Q: A lone tryptophan sits among the helices of this target, a conserved Acidianus plasmid protein from Sulfolobaceae.

The target sequence is: MGTLKDRTVIDKIRYIGSNMDKLTEEERKEFTNWLNELYNAVSSILGKNSNMSLSNLGNAELKEINEKLDKVLEILNETKKRKKTTYDLDVLYNKMKDSLGFVRIDNLRKELGMSFEEFMQTFGDYIEKHYELIPGGDEGFIRNGVKYGIIRRKS

The starting 65-residue minibinder is: MIKRLFRLLKRAFRAGLSESMLKVINNIIDAIIIYKKGEKSEEEIEEMVEELEEDVEEAEEEQNQ

Structure prediction before any mutation:
């Protein structure tokens, strides 16, 4: 909604400008939400666009828009672009593991741009199944009062 | 300037995703990327943004016809 209040703010910012290019945290979250909604809307058009007459935009152009939206989301340094998959986790793990195969959960989730709660909700069961849990680190699984914040892929 | 570009993108999205507006949205996204890369001066970006604002208005009018 572009209210009169929003229009007034926009008008003041137009005399700008040059100095105030930082986004607040609230603005980053708002723009991230809109970008994700736009991405989903374009994806919906792609799904319906098999032989439909959305005549001037081909599927290649719509995919390009979504690829560019992913880049803008990365520019915003927002932790949530699209749902991360277990493939994303495994690729990052192999990039970040040390010579013994150890990686810290807090480093993994930060590099994925995820909160600890979100990371564990998304990947907790997968990690328990496919990785060894090792005591240590700052963030991790808690079992019988022991913190397991380091993981290594099962042989 | 980055806020102005994001607000323009939000305005375009809220107006509706017609074919014309999706083309304008694509161009707004390009402007955001160009701006963050620092490839153009503030004056060049301002000129791009003014043109994009006109394009959004034109697309809004088409959708309201």
């Amino acid at each position: 909604m572009g209210t009169l209040k929003d229009r007034t703010v926009i008008d003041k910012i137009r005399y700008i400008g040059s100095n105030m290019d930082k986004l607040t945290e609230e603005e980053r979250k708002e723009f991230t939400n809109w970008l994700n909604e736009l991405y989903n809307a374009v994806s919906s058009i792609l799904g319906k666009n098999s032989n439909m007459s959305l005549s001037n935009l081909g599927n290649a152009e719509l995919k390009e828009i979504n690829e560019k939206l992913d880049k803008v989301l990365e520019i915003l340094n927002e932790t949530k672009k699209r749902k991360k998959t277990t493939y994303d986790l495994d690729v990052l793990y192999n990039k970040m593991k040390d010579s013994l195969g150890f990686v810290r959960i807090d480093n993994l989730r930060k590099e994925l741009g995820m909160s600890f709660e979100e990371f564990m909700q998304t990947f907790g069961d997968y990690i328990e199944k496919h990785y060894e849990l090792i005591p240590g680190g700052d963030e991790g699984f808690i079992r019988n009062g022991v913190k397991y914040g380091i993981i290594r892929r099962k042989s | 300037m980055i806020k102005r570009l994001f607000r323009l993108l939000k305005r375009a999205f809220r107006a509706g995703l017609s074919e014309s507006m999706l083309k304008v949205i694509n161009n707004i996204i390009d402007a955001i990327i160009i701006y963050k890369k620092g490839e153009k001066s503030e004056e060049e970006i301002e000129e791009m943004v003014e043109e994009l604002e006109e394009d959004v208005e034109e697309a809004e009018e088409e959708q309201n016809q």

How do they meet?

A: Every structure and outcome discussed here is computed rather than measured. That tryptophan, target Trp34, lies against Lys10 and Arg14 of the binder's first helix. The binder's second helix runs along target Leu62, Ile65, Lys68, Leu69, Val72 and Ile75. Each variant is compared with its parent, the best design so far.

Q: What happens on changing binder lysine 10 to histidine, phenylalanine 13 to leucine and asparagine 26 to lysine?

A: Predicted binding is weaker. In the parent, Lys10 pairs with target Glu30, Phe13 covers target Leu38 and Ala41, and Asn26 hydrogen-bonds to target Lys68. The variant cannot be placed reliably, and no single change can be blamed.

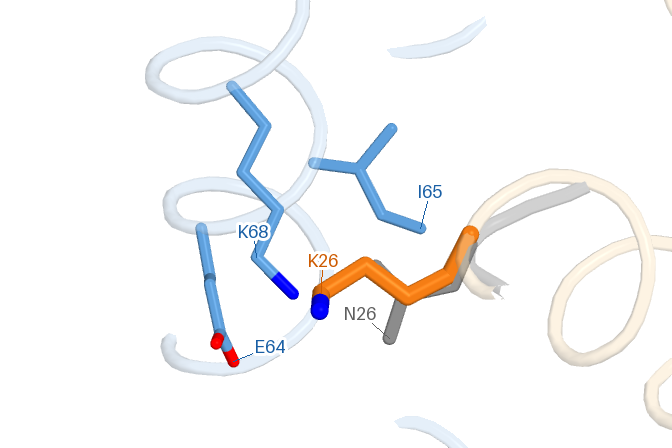
Asparagine 26 to lysine, overlaid on the parent's pose, with the old side chain gray, the new orange, and target Glu64, Ile65 and Lys68 blue. Only one of the repeated predictions is pictured each time, with dashes for its possible hydrogen bonds; the text goes by what most predictions agree on, which may be fewer bonds.

Q: And isoleucine 29 to leucine, in the second helix?

A: The modelled interface improves, making this the parent. Leu29 keeps the same neighbours, target Ile65, Lys68 and Leu69. Binder Leu22 now reaches Ile65, and binder Asn26 bonds to the backbone of target Glu61. Moving the side chain's branch outward may let the helices settle together better.

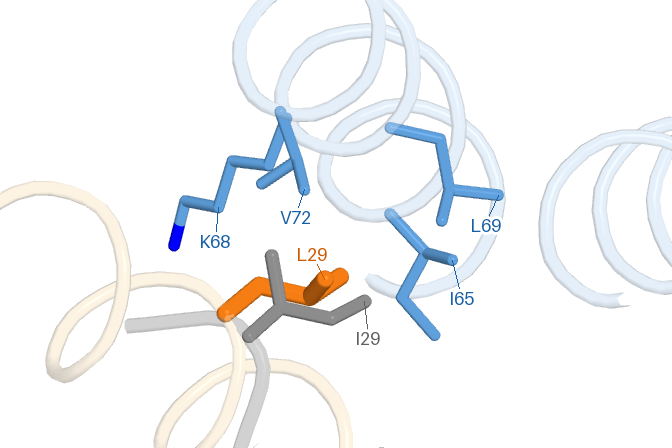
Isoleucine 29 to leucine, beside target Ile65, Lys68, Leu69 and Val72.

Q: What about phenylalanine 6 to valine, in the first helix?

A: That is predicted to be severely damaging. The ring rests against target Phe31, Val72 and Leu76, whereas the variant has no dependable placement. Valine is hydrophobic too, but probably too short for this patch.

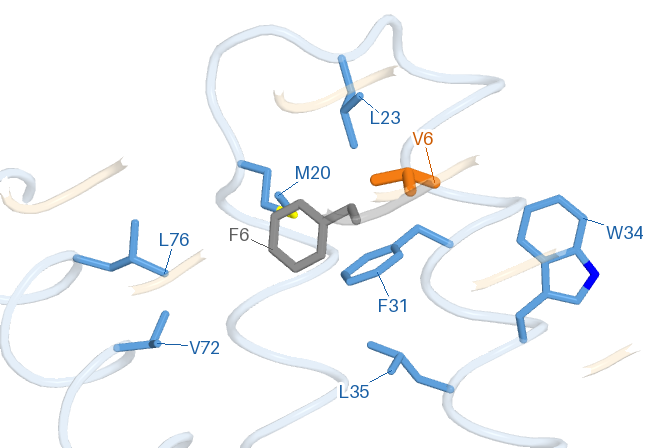
Phenylalanine 6 to valine, near target Leu23, Phe31, Val72 and Leu76.

Q: How does leucine 29 to tyrosine fare?

A: The modelled interface deteriorates sharply, and no convincing arrangement emerges. Leucine fits among target Ile65, Lys68 and Leu69, where there is presumably little room for a ring carrying a hydroxyl.

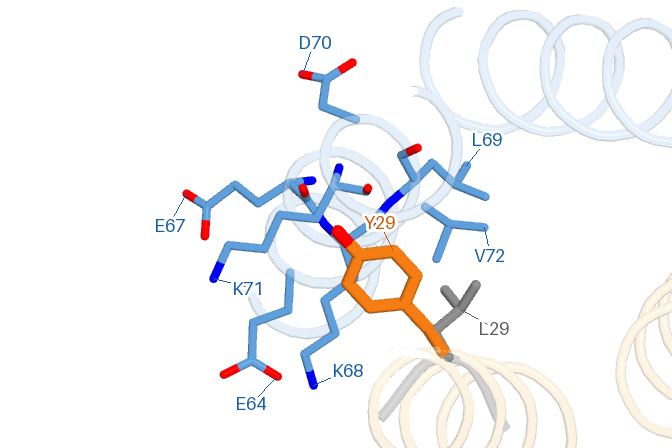
Leucine 29 to tyrosine, overlaid on the parent's pose, with target Lys68, Leu69 and Val72.

Q: And asparagine 26 to aspartate?

A: It is predicted to be tolerated, without displacing the parent. Asparagine hydrogen-bonds to target Glu61 and Lys68. Aspartate, lacking the amide donor, gives up Glu61 but forms a salt bridge with Lys68 and still touches target Ile65. Along with small packing shifts elsewhere, the exchange appears to even out.

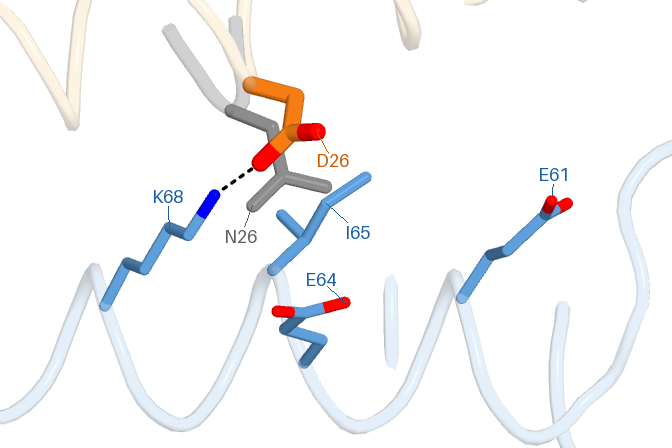
Asparagine 26 to aspartate, with target Glu61, Glu64, Ile65 and Lys68.

Q: Suppose a variant combines aspartate 30 to glutamine, isoleucine 33 to tryptophan and glutamate 42 to asparagine?

A: Predicted binding is far weaker, with no trustworthy pose. In the parent, Asp30 forms a salt bridge with target Lys68, Ile33 nestles against target Lys68, Lys71 and Val72, and Glu42 lies near target Asp21. Losing the bridge or crowding the helices could be responsible.

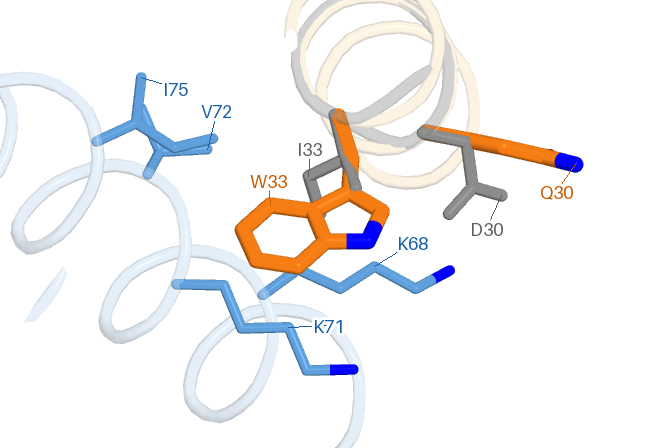
Isoleucine 33 to tryptophan and aspartate 30 to glutamine, overlaid on the parent's pose, with target Lys68, Lys71, Val72 and Ile75.

Q: What does glutamate 42 to aspartate do?

A: The modelled interface holds steady, and the parent stays. This third-helix side chain becomes shorter but still puts a negative charge near target Asp21.

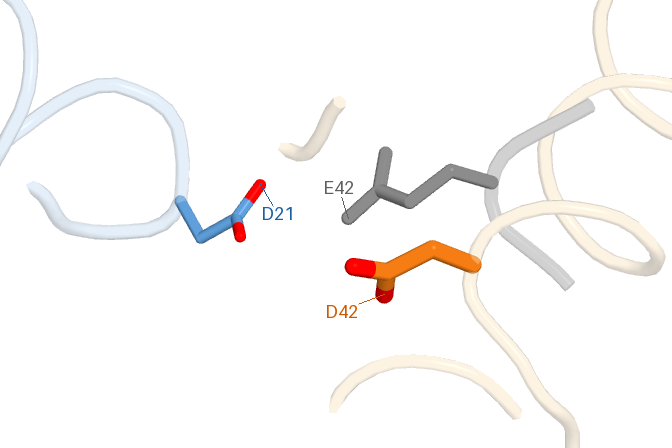
Glutamate 42 to aspartate, near target Asp21.

Q: And leucine 17 to valine, in the loop after the first helix?

A: Predicted binding becomes much weaker. Leu17 only grazes target Ile45, yet the variant cannot be positioned with confidence. The contacts do not explain so large a loss.

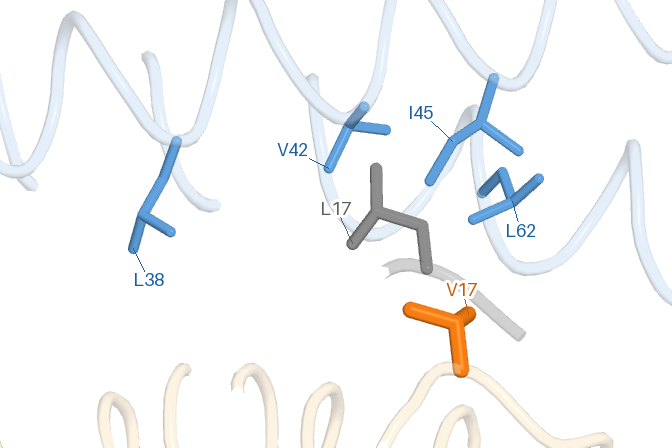
Leucine 17 to valine, with target Leu38, Val42, Ile45 and Leu62.

Q: What about glutamate 42 to glutamine?

A: Predicted binding is essentially unchanged, so glutamate stays. The neutral amide removes the like-charge pairing with target Asp21 and makes no lasting contact, suggesting that the repulsion costs little.

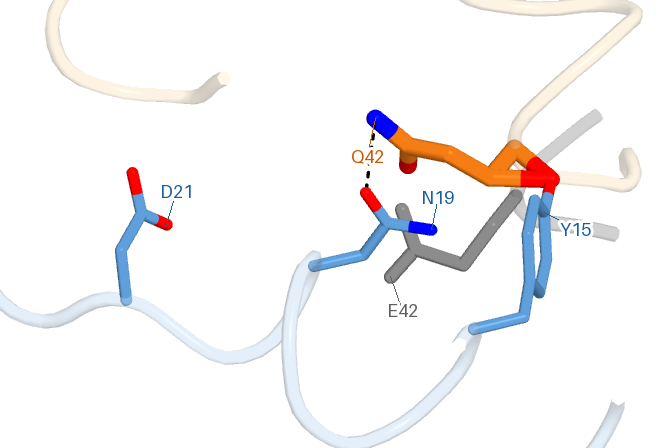
Glutamate 42 to glutamine, with target Tyr15, Asn19 and Asp21.

Q: And lysine 23 to phenylalanine, in the second helix?

A: This is predicted to be tolerated, but is not carried forward. Lysine lies against target Glu61, while the ring merely brushes target Leu57. With a few neighbouring contacts traded, it seems to find too little hydrophobic surface to help.

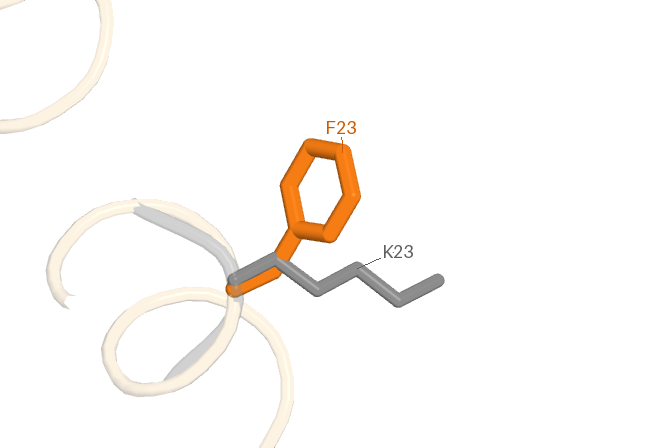
Lysine 23 to phenylalanine, with the parent overlaid on the new pose and no target residue close enough to draw.

Q: What comes of leucine 9 to alanine, phenylalanine 13 to glutamine and asparagine 26 to alanine together?

A: The modelled interface deteriorates, and the binder sits differently. Ala9 touches target Trp34, where leucine skimmed target Leu35. Gln13 hydrogen-bonds to Trp34 but loses target Ala41. Ala26 cannot bond to target Glu61 or Lys68 and ends up against target Lys12. Both helices may have lost anchoring points.

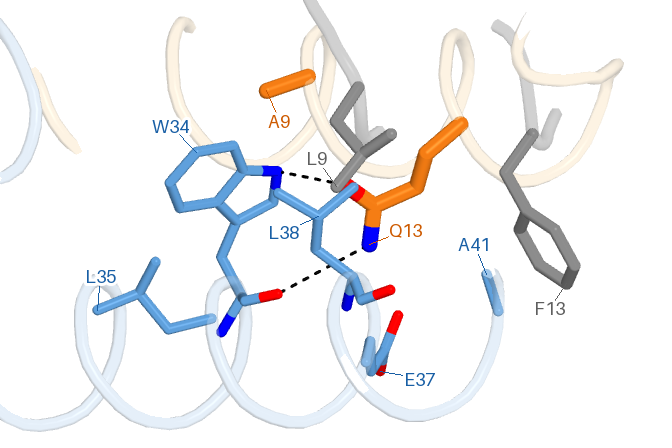
Phenylalanine 13 to glutamine and leucine 9 to alanine, with target Trp34, Leu35, Leu38 and Ala41.

Q: And asparagine 26 to leucine by itself?

A: It is predicted to be highly damaging, leaving no credible pose. Leucine is similar in size but cannot make asparagine's hydrogen bonds to target Glu61 and Lys68. Since aspartate is tolerated, a side-chain oxygen facing Lys68 probably matters.

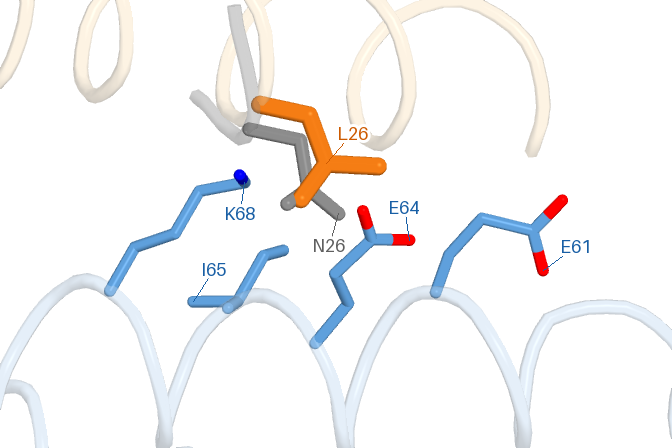
Asparagine 26 to leucine, with target Glu61, Glu64, Ile65 and Lys68.

Q: How about phenylalanine 6 to serine?

A: Far weaker binding is predicted, and the binder's position becomes uncertain. Small, polar serine is unlikely to replace the ring against target Phe31, Val72 and Leu76. Together with valine, it suggests a need for sufficient hydrophobic bulk.

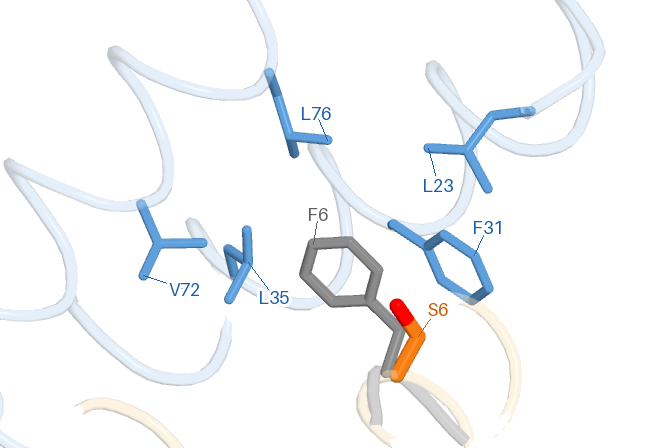
Phenylalanine 6 to serine, overlaid on the parent's pose, with target Phe31, Val72 and Leu76.

Q: What about lysine 10 to arginine, leucine 17 to isoleucine and aspartate 30 to glutamate?

A: Predicted binding stays about level, and the parent remains. Arg10 preserves the salt bridge to target Glu30 and the contact with target Trp34, while binder Glu30 still pairs with target Lys68. Ile17 lightly touches target Leu38, Ala41 and Ile45. Each change conserves charge or hydrophobic bulk, which may explain the tolerance.

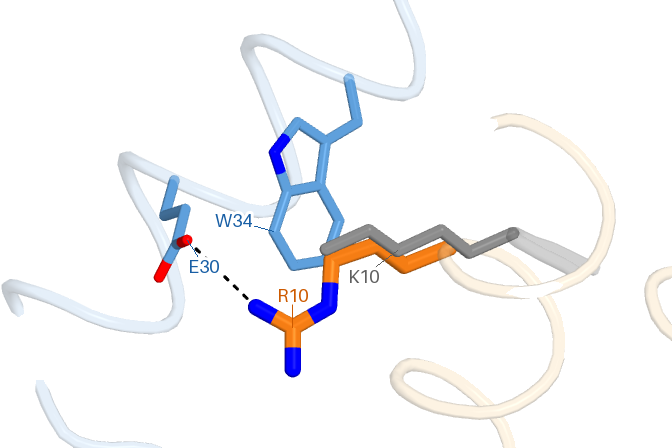
Lysine 10 to arginine, beside target Glu30 and Trp34.

Q: And phenylalanine 13 to tryptophan?

A: That is predicted to be advantageous, and it is carried forward. Phenylalanine contacts target Trp34, Leu38 and Ala41; tryptophan retains the latter two and extends to target Val42. The larger ring plausibly covers more of this hydrophobic stretch, although binder Leu22 loses touch with target Ile65.

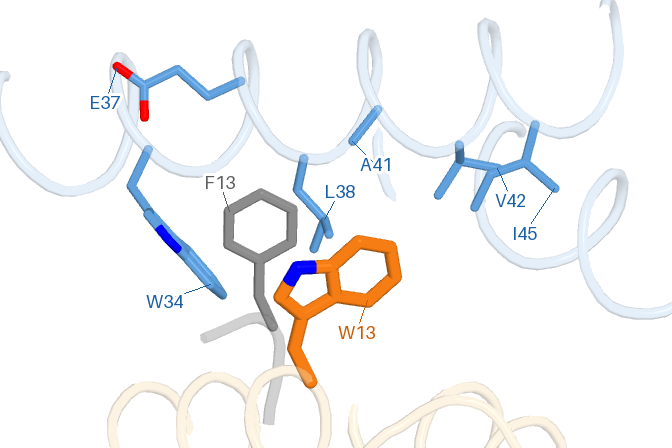
Phenylalanine 13 to tryptophan, with target Trp34, Leu38, Ala41 and Val42.

Q: What follows from phenylalanine 6 to isoleucine, leucine 22 to isoleucine and lysine 36 to leucine?

A: Predicted binding is stronger, and all three enter the parent. The binder shifts, with Ile6 keeping target Phe31 and exchanging target Leu35, Val72 and Leu76 for Leu23. Ile22 still meets target Glu61 and Leu62, and Leu36 offers target Ile75 a wholly nonpolar partner in place of lysine. Their contributions cannot be separated, but position 6 evidently need not be aromatic here.

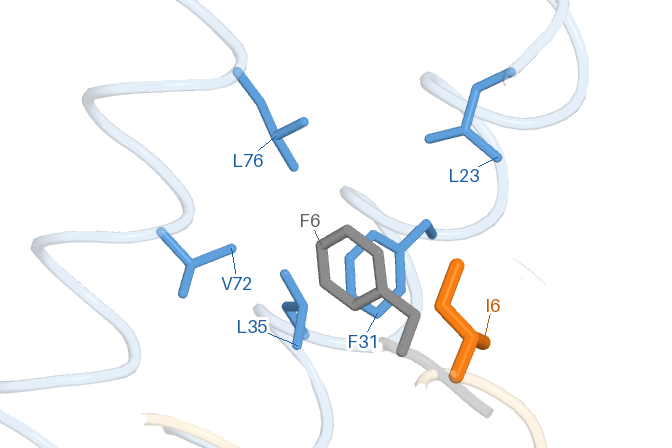
Phenylalanine 6 to isoleucine, with target Leu23, Phe31, Leu35, Val72 and Leu76.

Q: And glutamate 19 to leucine, serine 20 to glycine and tyrosine 35 to glutamate, all in the second helix?

A: The modelled interface improves, so this becomes the parent. Leu19 takes over glutamate's contact with target Leu57, plausibly a better hydrophobic match. Position 20 has no persistent contact either way, and Glu35 gives up tyrosine's contact with target Asn19. Binder Leu36 gains target Leu76, while binder Glu42 loses a salt bridge to target Lys22. The credit belongs to the set.

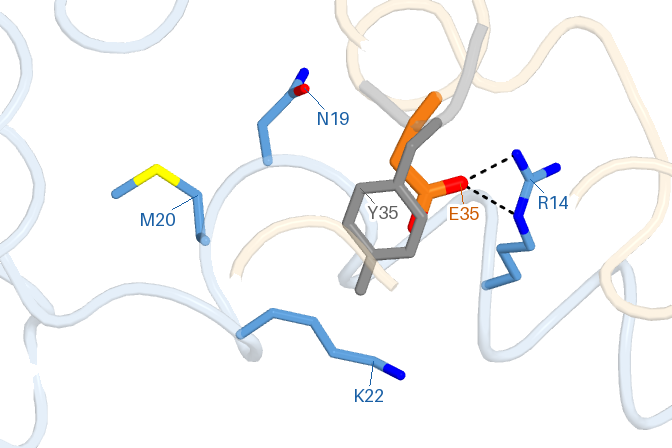
Tyrosine 35 to glutamate, with target Arg14, Asn19, Met20 and Lys22.

Q: How do lysine 3 to phenylalanine, lysine 10 to glutamine and leucine 36 to arginine fare?

A: Together they are predicted to be damaging. In a shifted pose, Phe3 gains target Phe31 but forfeits lysine's salt bridge to target Glu27. Gln10 still lies on target Trp34, and Arg36 keeps target Ile75 while losing Leu76. A new bridge from binder Arg7 to target Glu30 apparently fails to compensate.

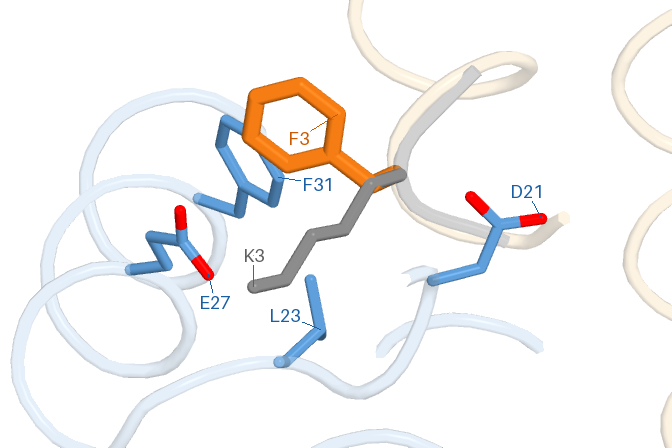
Lysine 3 to phenylalanine, with the parent overlaid on the new pose, near target Leu23, Glu27 and Phe31.

Q: And leucine 19 to isoleucine, leucine 29 to phenylalanine and glutamate 35 to asparagine?

A: The modelled interface deteriorates greatly, with no reliable placement. In the parent, Leu19 touches target Leu57, Glu35 has no stable partner, and Leu29 sits among target Ile65, Lys68 and Leu69. The tyrosine result makes the ring at 29 the likeliest cause, though it is not isolated here.

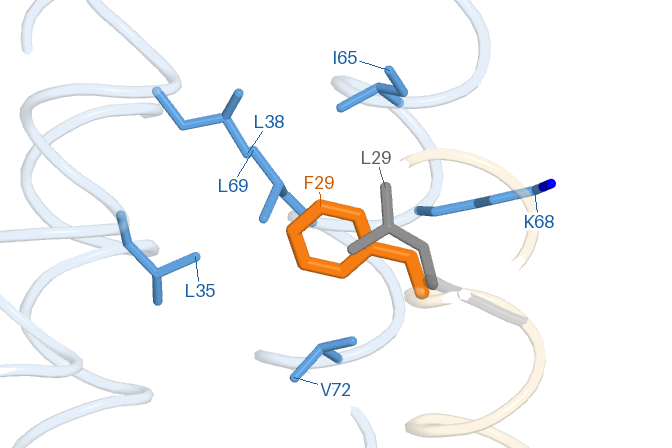
Leucine 29 to phenylalanine, with target Ile65, Lys68, Leu69 and Val72.

Q: Which design comes out best overall?

A: The one carrying Ile6, Trp13, Leu19, Gly20, Ile22, Leu29, Glu35 and Leu36. Its predicted binding is far stronger than the starting design's, and its interface is modelled with confidence.

Its sequence is: MIKRLIRLLKRAWRAGLSLGMIKVINNILDAIIIELKGEKSEEEIEEMVEELEEDVEEAEEEQNQ

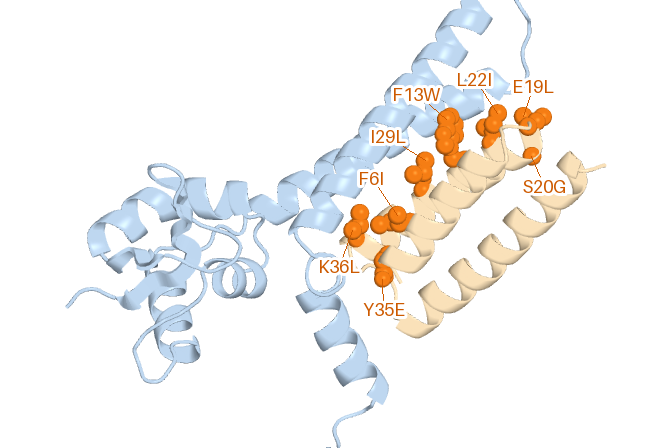
The whole final complex, target pale blue and binder pale orange, with side chains that differ from the start as orange spheres.

Q: What does this target want from a binder?

A: The predictions favor two helices presenting a hydrophobic face edged with specific polar partners. On the first, they favor a substantial hydrophobic residue at 6 against target Phe31 and tryptophan at 13 over target Leu38, Ala41 and Val42. Binder Lys3 pairs with target Glu27, while binder Leu9 and Lys10 lie against target Trp34.

On the second, they favor leucine at 29, accompanied by aliphatic residues at 19, 22, 25, 32, 33 and 36 that follow the target from Leu57 to Leu76. Target Lys68 is met by asparagine or aspartate at 26 and an acidic residue at 30.

The predictions disfavor small residues at binder position 6, aromatic rings at 29, nonpolar residues at 26 and, for unclear reasons, valine at 17. Single changes at 23 and 42 make little predicted difference.